The target is an SCP-2 sterol transfer family protein from Butyrivibrio sp. CB08, and the chain shown may be one domain of it. The binder is a nanobody, whose three loops, CDR1, CDR2 and CDR3, do most of the gripping. Residues are numbered sequentially along each chain as shown.

Target sequence: MKRDAVVTKVRKLAEKADVSNVDFLAVQVNLTDQDPGVFYVEVKDHKINVEPYDYHDRNCAISIKSDDFIKLISGKLDPVAAFTIGKLKVDGDIGKALEFSKLLK
Starting nanobody: QVQLQESGGGLVQAGGSLRLSCAASGSIGILLLMGWYRQAPGKQRELVAHSHITGYTIYADSVKGRFTISRDNAKNTVYLQMNSLKPEDTAVYYCNALELRGPTEVYEYWGQGTQVTVSS

Predicted complex (target, then binder):
């Protein structure tokens, strides 16, 4: 799935997400099978922003294939399983990556 | 640090049941998963089951429908209910845990193992 289609799906899920208990969460997503493949998700001031460019002040960066990412945000791929078998790679705060994976389900 | 202590192994007739327990103790961060591996003589250690912090469970194909993993997070304990045991289930069963400590530190822990012997 192309990056822009993924961003559209993430924005739609973000409309339903409850972030009232989330102070700050910033995740760079790299879709390893796509070019362009980067976008970010930020929770700040209890609002979600999803933008198709780099974000430097992030908690973590995740690297995952686009189809696996769709399974992840749809609840069809467990984030701990994906991390342990190498489908999901995390650079930075792993706890924040786990929090992100739960946010959009 | 996390210490893992297994219990519940032993000798059982084929078709019987055993329940393994593994308690984690010490200074514990976030246990991303707890689970069980087994190693039979002359074989490589193989996954039996994982219970993930998310509630997701994984089973080896050879034990699906016969074994059930469960987790008591208040006690930091994982259980393996083993039903309809077969001689090929004979192995040393090891408790395994994956701990997230701090933002980037992941540690893996193993118990000492408990012997399960299933006689025909």
């Amino acid at each position: 799935m192309k990056r822009d289609a993924v961003v559209t799906k993430v924005r739609k899920l973000a409309e339903k997400a409850d972030v009232s208990n989330v102070d700050f969460l910033a995740v760079q997503v790299n879709l390893t099978d796509q070019d362009p493949g980067v976008f970010y998700v930020e929770v700040k001031d209890h609002k979600i922003n999803v933008e198709p460019y780099d974000y430097h002040d992030r908690n973590c960066a995740i690297s995952i294939k686009s189809d696996d990412f769709i399974k992840l945000i749809s609840g069809k791929l467990d984030p701990v399983a994906a991390f342990t078998i190498g489908k999901l790679k995390v650079d930075g705060d792993i706890g924040k990556a786990l929090e992100f994976s739960k946010l959009l389900k | 640090q996390v210490q893992l202590q297994e219990s519940g192994g032993g000798l059982v007739q084929a078709g019987g049941s055993l329940r393994l327990s593994c308690a984690a103790s010490g200074s514990i961060g976030i246990l991303l998963l707890m689970g069980w591996y087994r190693q039979a003589p002359g074989k490589q250690r193989e996954l039996v089951a994982h219970s993930h912090i998310t509630g997701y469970t994984i089973y080896a194909d050879s034990v699906k429908g016969r074994f059930t993993i469960s987790r008591d997070n208040a006690k930091n304990t994982v259980y393996l209910q083993m039903n309809s045991l077969k001689p090929e289930d004979t192995a040393v069963y090891y408790c395994n845990a994956l701990e997230l400590r701090g933002p980037t530190e992941v540690y893996e822990y193993w118990g000492q193992g408990t012997q399960v012997t299933v006689s025909s």

The structures and binding effects described here all come from computation; none has been measured in a laboratory.

In the starting model, the nanobody sits over two short helical stretches of the target and the loops leading into them. CDR2 covers the first stretch. Its His52 and Thr54 both hydrogen-bond to the target's Asp78; His52 also lies against the target's Val80 and Ala81, Thr54 against Pro79, and Tyr56 against Asp78 and Ala81. CDR3 covers the second. Its Leu100 meets the target's Ile94, Pro103 rests on Asp93 while its backbone hydrogen-bonds to the backbone of Ile94, and Thr104 sits on Gly92. Val106 reaches back to the target's Phe83. The surface is therefore mostly nonpolar, with acidic Asp78 and Asp93 at its edges.

Each round tests one or two replacements on the best design so far, called the template. A replacement stays only if the new design is predicted to bind better.

## Round 1: T54W and L98I

Two replacements arrive together. In CDR2, Thr54 hydrogen-bonds to the target's Asp78 and touches Pro79; in CDR3, Leu98 only grazes the target's Thr84. The pair comes out far behind in the prediction, so the template is unchanged. The model finds no trustworthy placement for this variant, which leaves no new contacts to read. Tryptophan's bulk in place of small Thr54 is a possible cause, but the two changes are not separated.

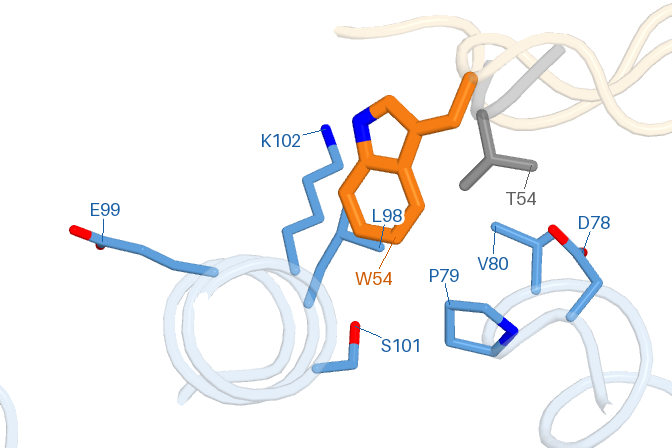
Close-up of T54W laid onto the starting pose, with the old side chain in gray, the new one in orange, and the target's residues, including Asp78, Pro79 and Val80, in blue. Each close-up shows one of several predicted models, with close polar atoms joined by dashes; the text counts only contacts that most of the models share.

## Round 2: H52Y

His52, in CDR2, hydrogen-bonds to the target's Asp78 and lies against Val80 and Ala81. With tyrosine here the nanobody is a better predicted binder, and Tyr52 joins the template. The hydrogen bond disappears, but the contact with Val80 and Ala81 remains, and neighbouring Thr54 shifts its contact from the target's Pro79 to Val80. Tyrosine's larger aromatic ring probably suits this nonpolar patch.

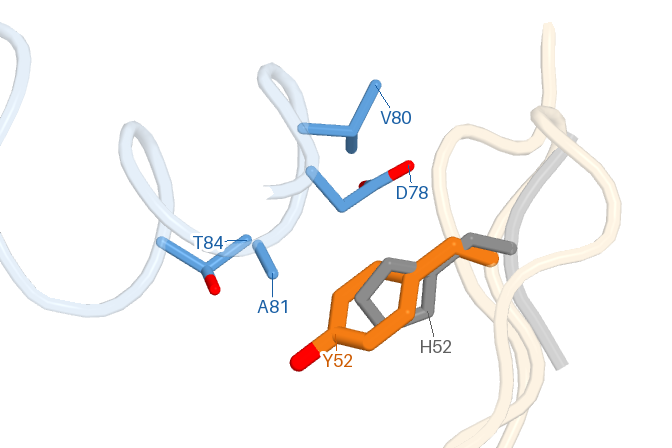
Close-up of H52Y beside the target's Asp78, Val80 and Ala81.

## Round 3: Y56H

Tyr56, near the end of CDR2, touches the target's Asp78 and Ala81. Histidine keeps an aromatic ring but makes it smaller and more polar. The variant is predicted to bind worse, and Tyr56 stays. His56 still reaches Asp78 but no longer Ala81, while Thr54 moves back from the target's Val80 to Pro79. These small shifts accompany the loss without proving its cause.

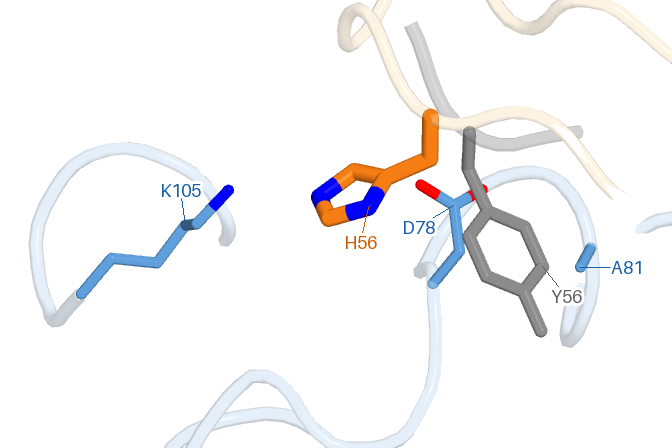
Close-up of Y56H beside the target's Asp78 and Ala81.

## Round 4: P103K

Pro103, in CDR3, rests on the target's Asp93, and its backbone hydrogen-bonds to the backbone of Ile94. Lysine brings a long, positively charged side chain next to an acidic residue. The prediction barely moves: the variant is neither ahead nor behind in any meaningful way, and the template keeps Pro103. Both contacts survive. Any benefit from pairing opposite charges seems too small to show here.

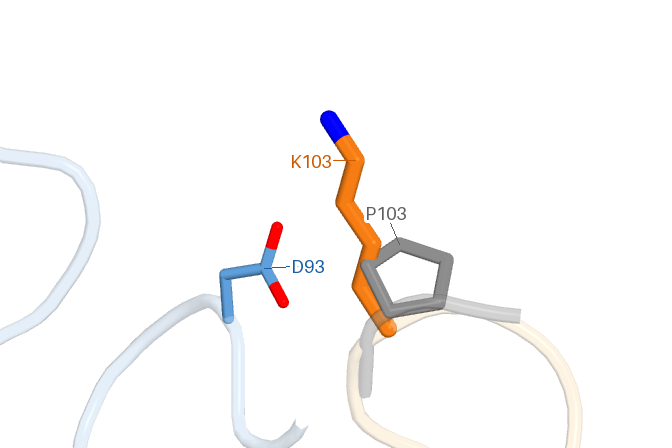
Close-up of P103K beside the target's Asp93.

## Round 5: P103G

The same position now receives glycine, which has no side chain to lay on the target's Asp93. This replacement is predicted to destabilize the complex severely, and the template stands. The backbone hydrogen bond to Ile94 persists and extends to the target's Gly95, but the contact with Asp93 is gone, and so is that of neighbouring Thr104 with Gly92. Glycine's flexibility may loosen this part of the loop.

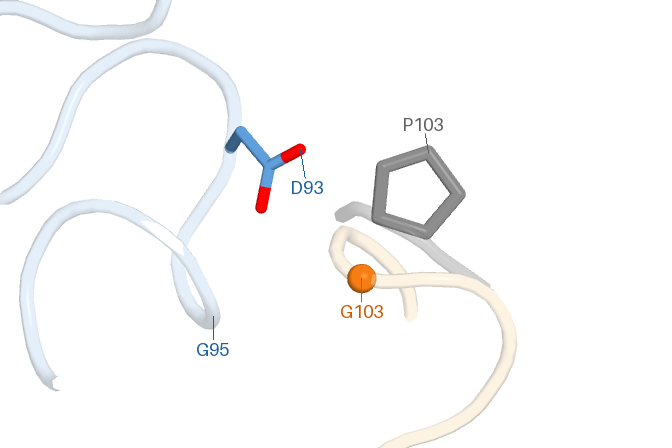
Close-up of P103G beside the target's Asp93 and Gly95.

## Round 6: L32K

Leu32 belongs to CDR1 and makes only light contact with the target's Val80 and Phe83. Lysine puts a positive charge near those nonpolar side chains. The result is a much poorer predicted binder, so Leu32 remains. No dependable pose emerges, and the new contacts are unknown. A likely reason is that a charged group is costly to place against a greasy surface.

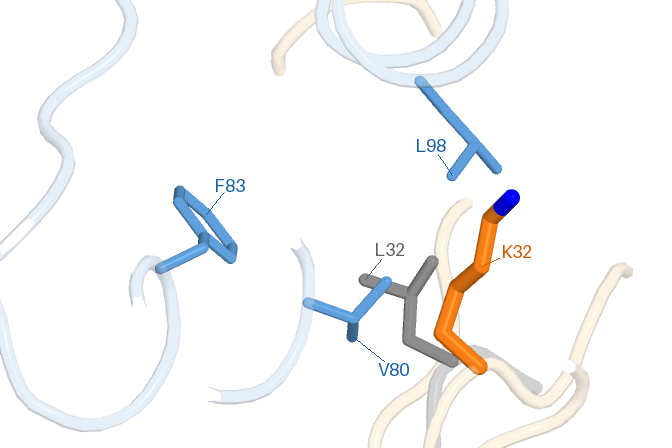
Close-up of L32K laid onto the template's pose, near the target's Val80, Phe83 and Leu98.

## Round 7: L32Q and L98K

Two leucines change at once: Leu32, lightly touching the target's Val80 and Phe83, and Leu98, close to Thr84. One becomes polar, the other charged. Together they fall far behind in the prediction, and the template keeps both leucines. Again the model cannot place the complex reliably. Losing nonpolar character at two neighbouring sites is a plausible cause, though the share of each is unknown.

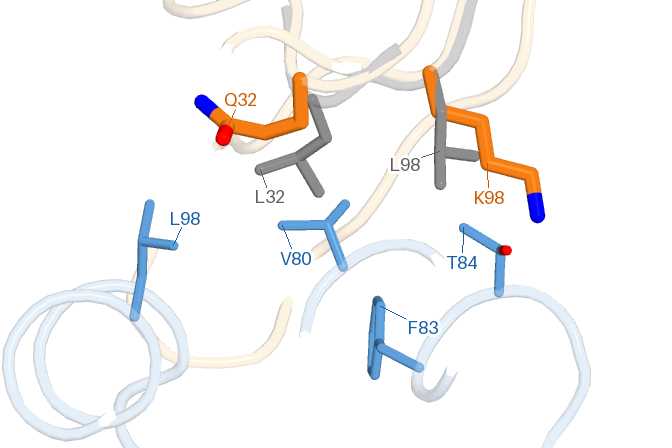
Close-up of L32Q and L98K laid onto the template's pose, near the target's Val80, Phe83 and Thr84.

## Round 8: T54H

In the template, Thr54 hydrogen-bonds to the target's Asp78 and touches both Asp78 and Val80. Histidine could also form hydrogen bonds, but it is considerably larger. The variant is predicted to bind much worse, and Thr54 stays. The interface is not modelled with confidence, so its contacts say nothing useful. The added size may be hard to fit in this spot.

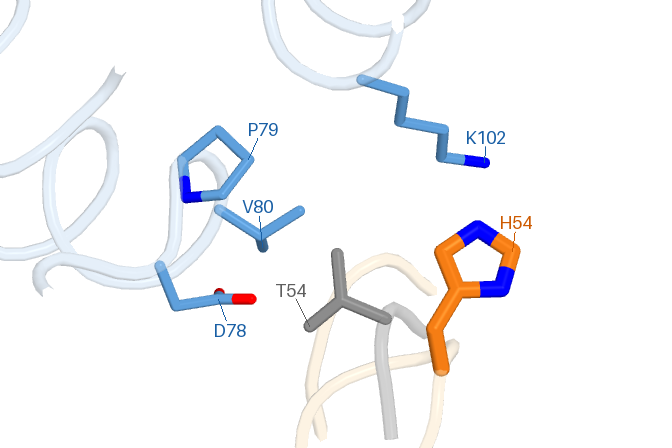
Close-up of T54H beside the target's Asp78, Pro79 and Val80.

## Round 9: Y52L and T104S

Tyr52 lies against the target's Val80 and Ala81, and Thr104 sits on Gly92. Leucine keeps the first site nonpolar without a ring; serine trims a methyl group from the second. The double variant is a poorer predicted binder, and neither replacement is kept. Leu52 still meets Val80 and Ala81, while Ser104 makes only light contact with the target's Gly92 and Ile94. Lost aromatic surface, the lost methyl or both could be responsible.

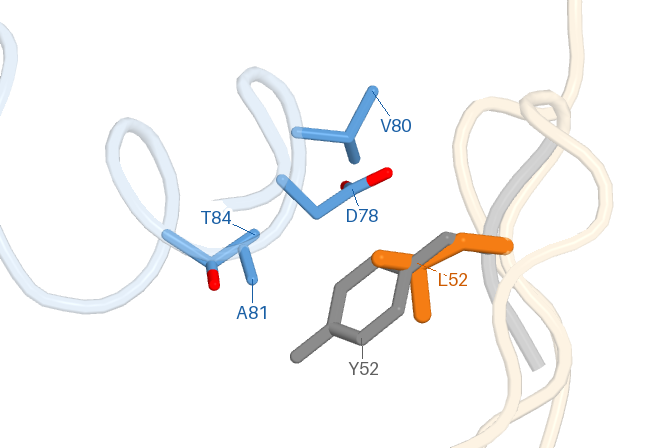
Close-up of Y52L, from the variant that also carries T104S, beside the target's Asp78, Val80 and Ala81.

## Round 10: Y52I

Isoleucine now takes the place of Tyr52, the residue resting on the target's Val80 and Ala81. It is nonpolar but smaller, and has no ring. The complex is predicted to be strongly destabilized, and the template keeps its tyrosine. With no credible pose, the new contacts cannot be listed. The likeliest loss is the broad aromatic surface.

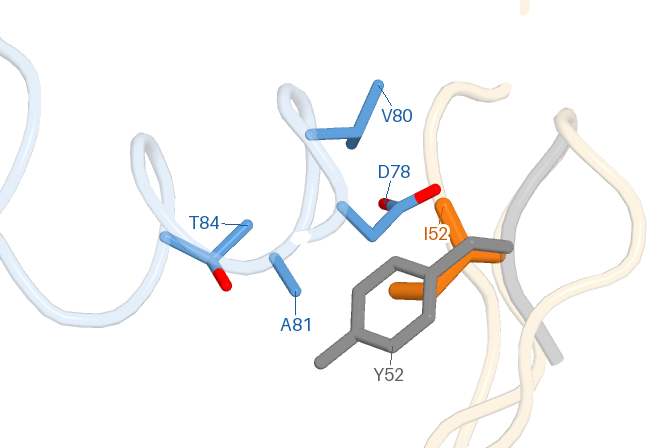
Close-up of Y52I beside the target's Asp78, Val80 and Ala81.

## Round 11: I53L

Ile53, in the middle of CDR2, just reaches the target's Val80. Leucine has the same size and greasiness but a different branching. This variant comes out behind in the prediction, and Ile53 stays. Leu53 loses its touch on the target, even as the nanobody's Leu32 settles on Val80 and Phe83 and its Leu98 on Thr84. Those gains make the result hard to explain from contacts alone.

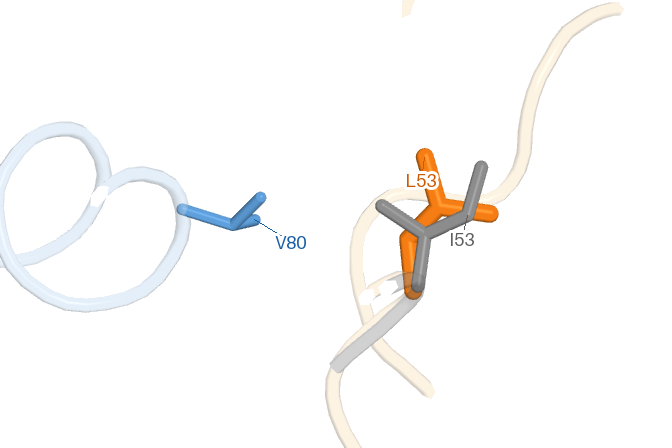
Close-up of I53L beside the target's Val80.

## Round 12: T54S

Serine keeps the hydroxyl of Thr54 and drops its methyl group, a minimal test of a residue that both hydrogen-bonds to the target's Asp78 and touches Val80. The outcome is a far poorer predicted binder, and the template is unchanged. Ser54 retains the hydrogen bond but loses the packing against Asp78 and Val80. The methyl group therefore appears to matter as well as the hydroxyl.

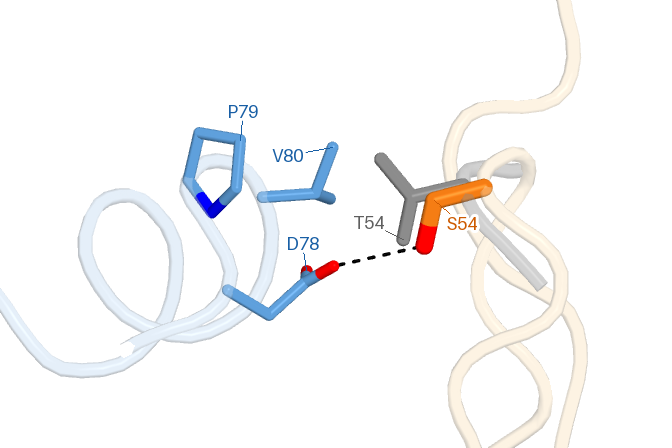
Close-up of T54S beside the target's Asp78, Pro79 and Val80.

## Round 13: L100I

Leu100, in CDR3, lies against the target's Ile94. Isoleucine is equally nonpolar and equally large, differing only in shape. Even so, the variant is predicted to bind far worse, and Leu100 is retained. The model offers no firm pose to compare. Since greasiness and size are matched, side-chain shape is the natural suspect.

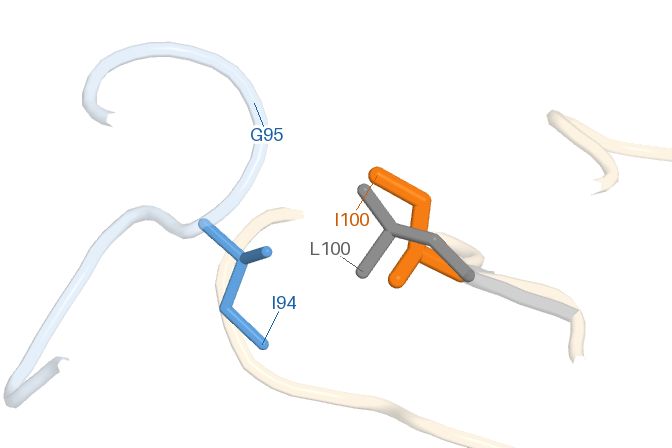
Close-up of L100I beside the target's Ile94 and Gly95.

## Round 14: L32Y

Leu32, with its light contact to the target's Val80 and Phe83, is exchanged for tyrosine, which is larger, aromatic and carries a hydroxyl. The new version lands far behind in the prediction, so the leucine stays. Its placement on the target is too uncertain to interpret. Extra bulk may be poorly tolerated here.

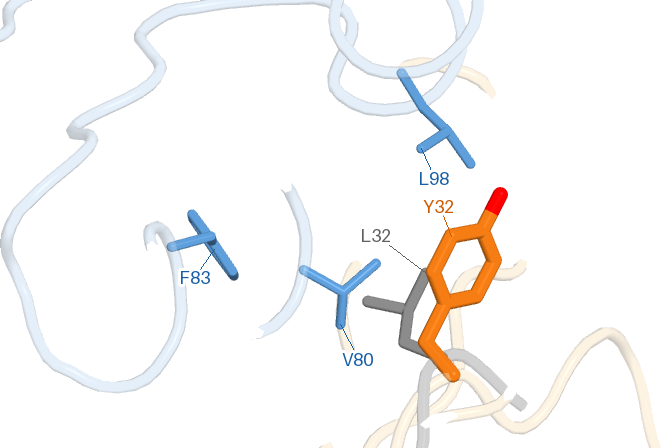
Close-up of L32Y near the target's Val80, Phe83 and Leu98.

## Round 15: Y52L

Here leucine replaces Tyr52 on its own, with Thr104 untouched. Tyr52 rests on the target's Val80 and Ala81. The single replacement is predicted to weaken binding greatly, and the template holds. Leu52 meets Val80, Ala81 and also Asp78, so touching more residues does not rescue it; the missing ring is the likely reason. Oddly, the drop is larger than when T104S came along, which the contacts do not explain.

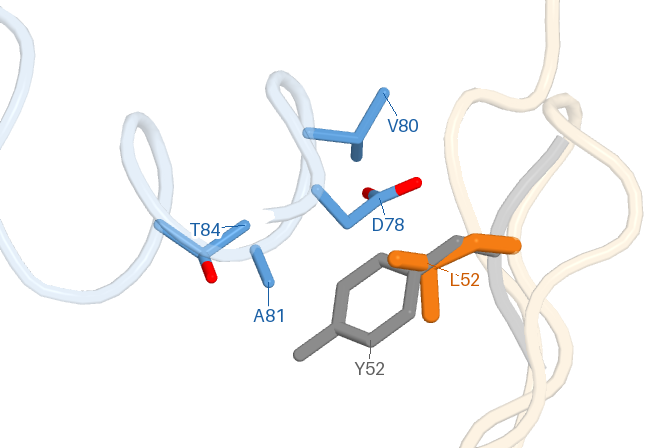
Close-up of Y52L as a single replacement beside the target's Asp78, Val80 and Ala81.

## Round 16: T54P

Proline replaces Thr54, whose hydroxyl-bearing side chain hydrogen-bonds to the target's Asp78 and touches Val80. Proline is rigid and has no hydroxyl. The complex is predicted to be heavily destabilized, and Thr54 remains. No convincing arrangement of the interface is found. The missing side-chain hydrogen bond and the stiffer backbone are both reasonable suspects.

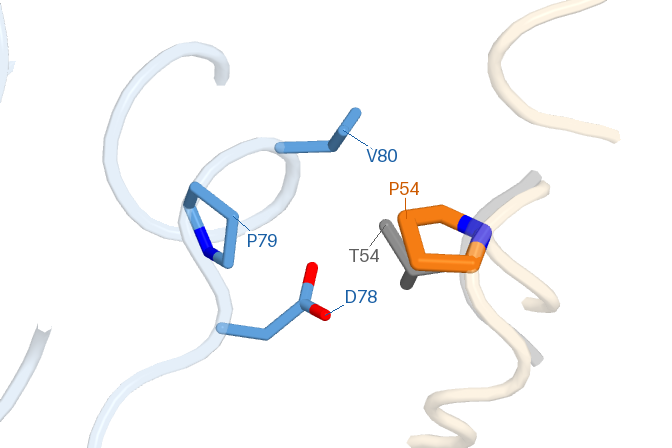
Close-up of T54P laid onto the template's pose, near the target's Asp78, Pro79 and Val80.

## Round 17: Y56G and P103K

Tyr56 touches the target's Asp78 and Ala81; Pro103 rests on Asp93 and makes the backbone hydrogen bond to Ile94. Glycine and lysine replace them together. The pair is a better predicted binder, and both enter the template. Gly56 only brushes Asp78, and Lys103 keeps both of proline's contacts. Nearby, Tyr52 now also reaches the target's Asp78, Ile53 meets Leu98, and Thr54 trades Val80 for Pro79. Because P103K alone changed nothing, the gain probably depends on Y56G, perhaps by giving neighbours room, but Y56G is not tested alone.

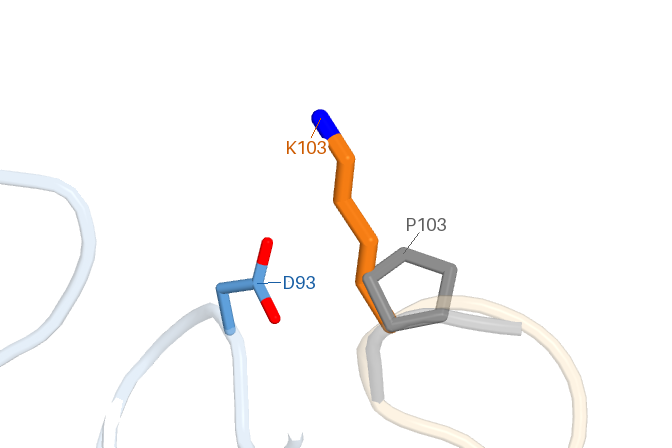
Close-up of P103K, from the variant that also carries Y56G, beside the target's Asp93.

## Round 18: I58N

Ile58, at the far end of CDR2, has no lasting contact with the target. Asparagine swaps its nonpolar side chain for a polar one. The variant comes out ahead in the prediction, and Asn58 joins the template. It touches nothing on the target either, though the nanobody's Leu33 now rests on Val80. Any benefit must be indirect, and the contacts do not show how it arises.

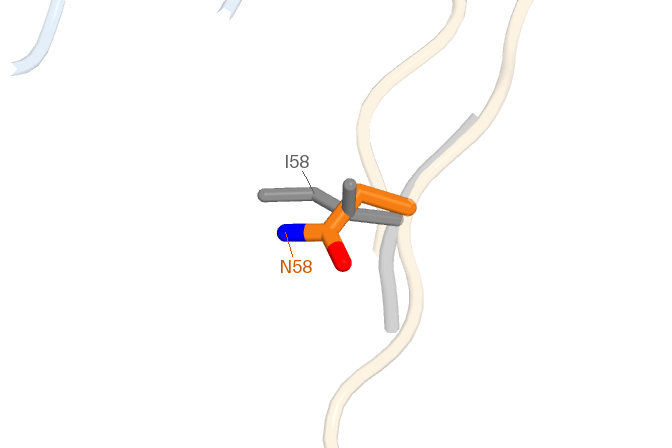
Close-up of I58N, where no target residue is close enough to be drawn.

## Round 19: T104Y

Thr104, in CDR3, sits on the target's Gly92. Tyrosine offers a much larger aromatic surface at the same place. The result is predicted to bind worse, and the template keeps Thr104. Tyr104 touches both Gly92 and Asp93, so wider reach does not bring a better prediction. The bulky ring may fit poorly.

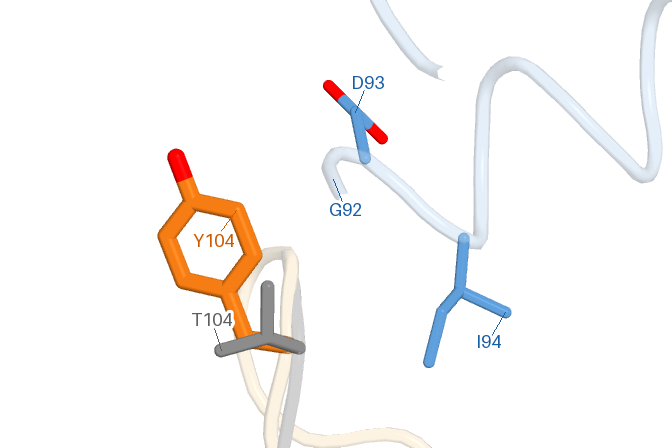
Close-up of T104Y beside the target's Gly92, Asp93 and Ile94.

## The best design and what this target wants

The best design is the template after round 18, carrying H52Y, Y56G, P103K and I58N. It is predicted to bind far better than the starting nanobody.

Final nanobody: QVQLQESGGGLVQAGGSLRLSCAASGSIGILLLMGWYRQAPGKQRELVAHSYITGGTNYADSVKGRFTISRDNAKNTVYLQMNSLKPEDTAVYYCNALELRGKTEVYEYWGQGTQVTVSS

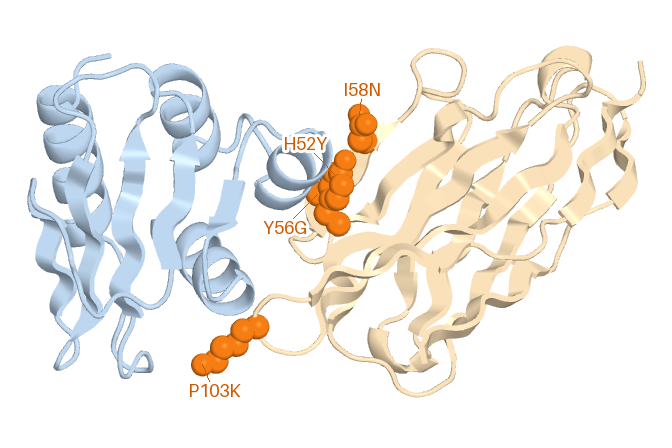
The whole final complex, with the target in pale blue, the nanobody in pale orange, and the side chains that differ from the start as orange spheres.

The predictions favor a nonpolar, well-fitted interface with a few polar anchors. At position 52, they favor tyrosine against the target's Val80 and Ala81; histidine is weaker, and leucine and isoleucine fall short of tyrosine. At position 54, they favor threonine, small enough to fit and able both to hydrogen-bond to Asp78 and to pack beside it. Serine, histidine and proline all do much worse, as does tryptophan when paired with L98I.

In CDR3, leucine at 100 suits the target's Ile94 better than isoleucine does. Position 103 needs a side chain over Asp93: proline and lysine are equivalent in the one direct comparison, while glycine is costly. Threonine at 104 is preferred to tyrosine over Gly92; serine appears only alongside Y52L, so its own effect is open. Val106, against Phe83, is never varied.

In CDR1, leucine at 32 is best left alone, since lysine and tyrosine both fail there, as does glutamine in combination with L98K. Ile53 is modestly preferred to leucine. Position 98 changes only in pairs, so its needs remain unclear.

Away from the core, glycine at 56 looks helpful in combination with Lys103, whereas histidine there is not, and asparagine at 58 helps without touching the target. The broader caution is to avoid charge or bulk beside the nonpolar patch, and not to assume that more contacts mean a better predicted binder.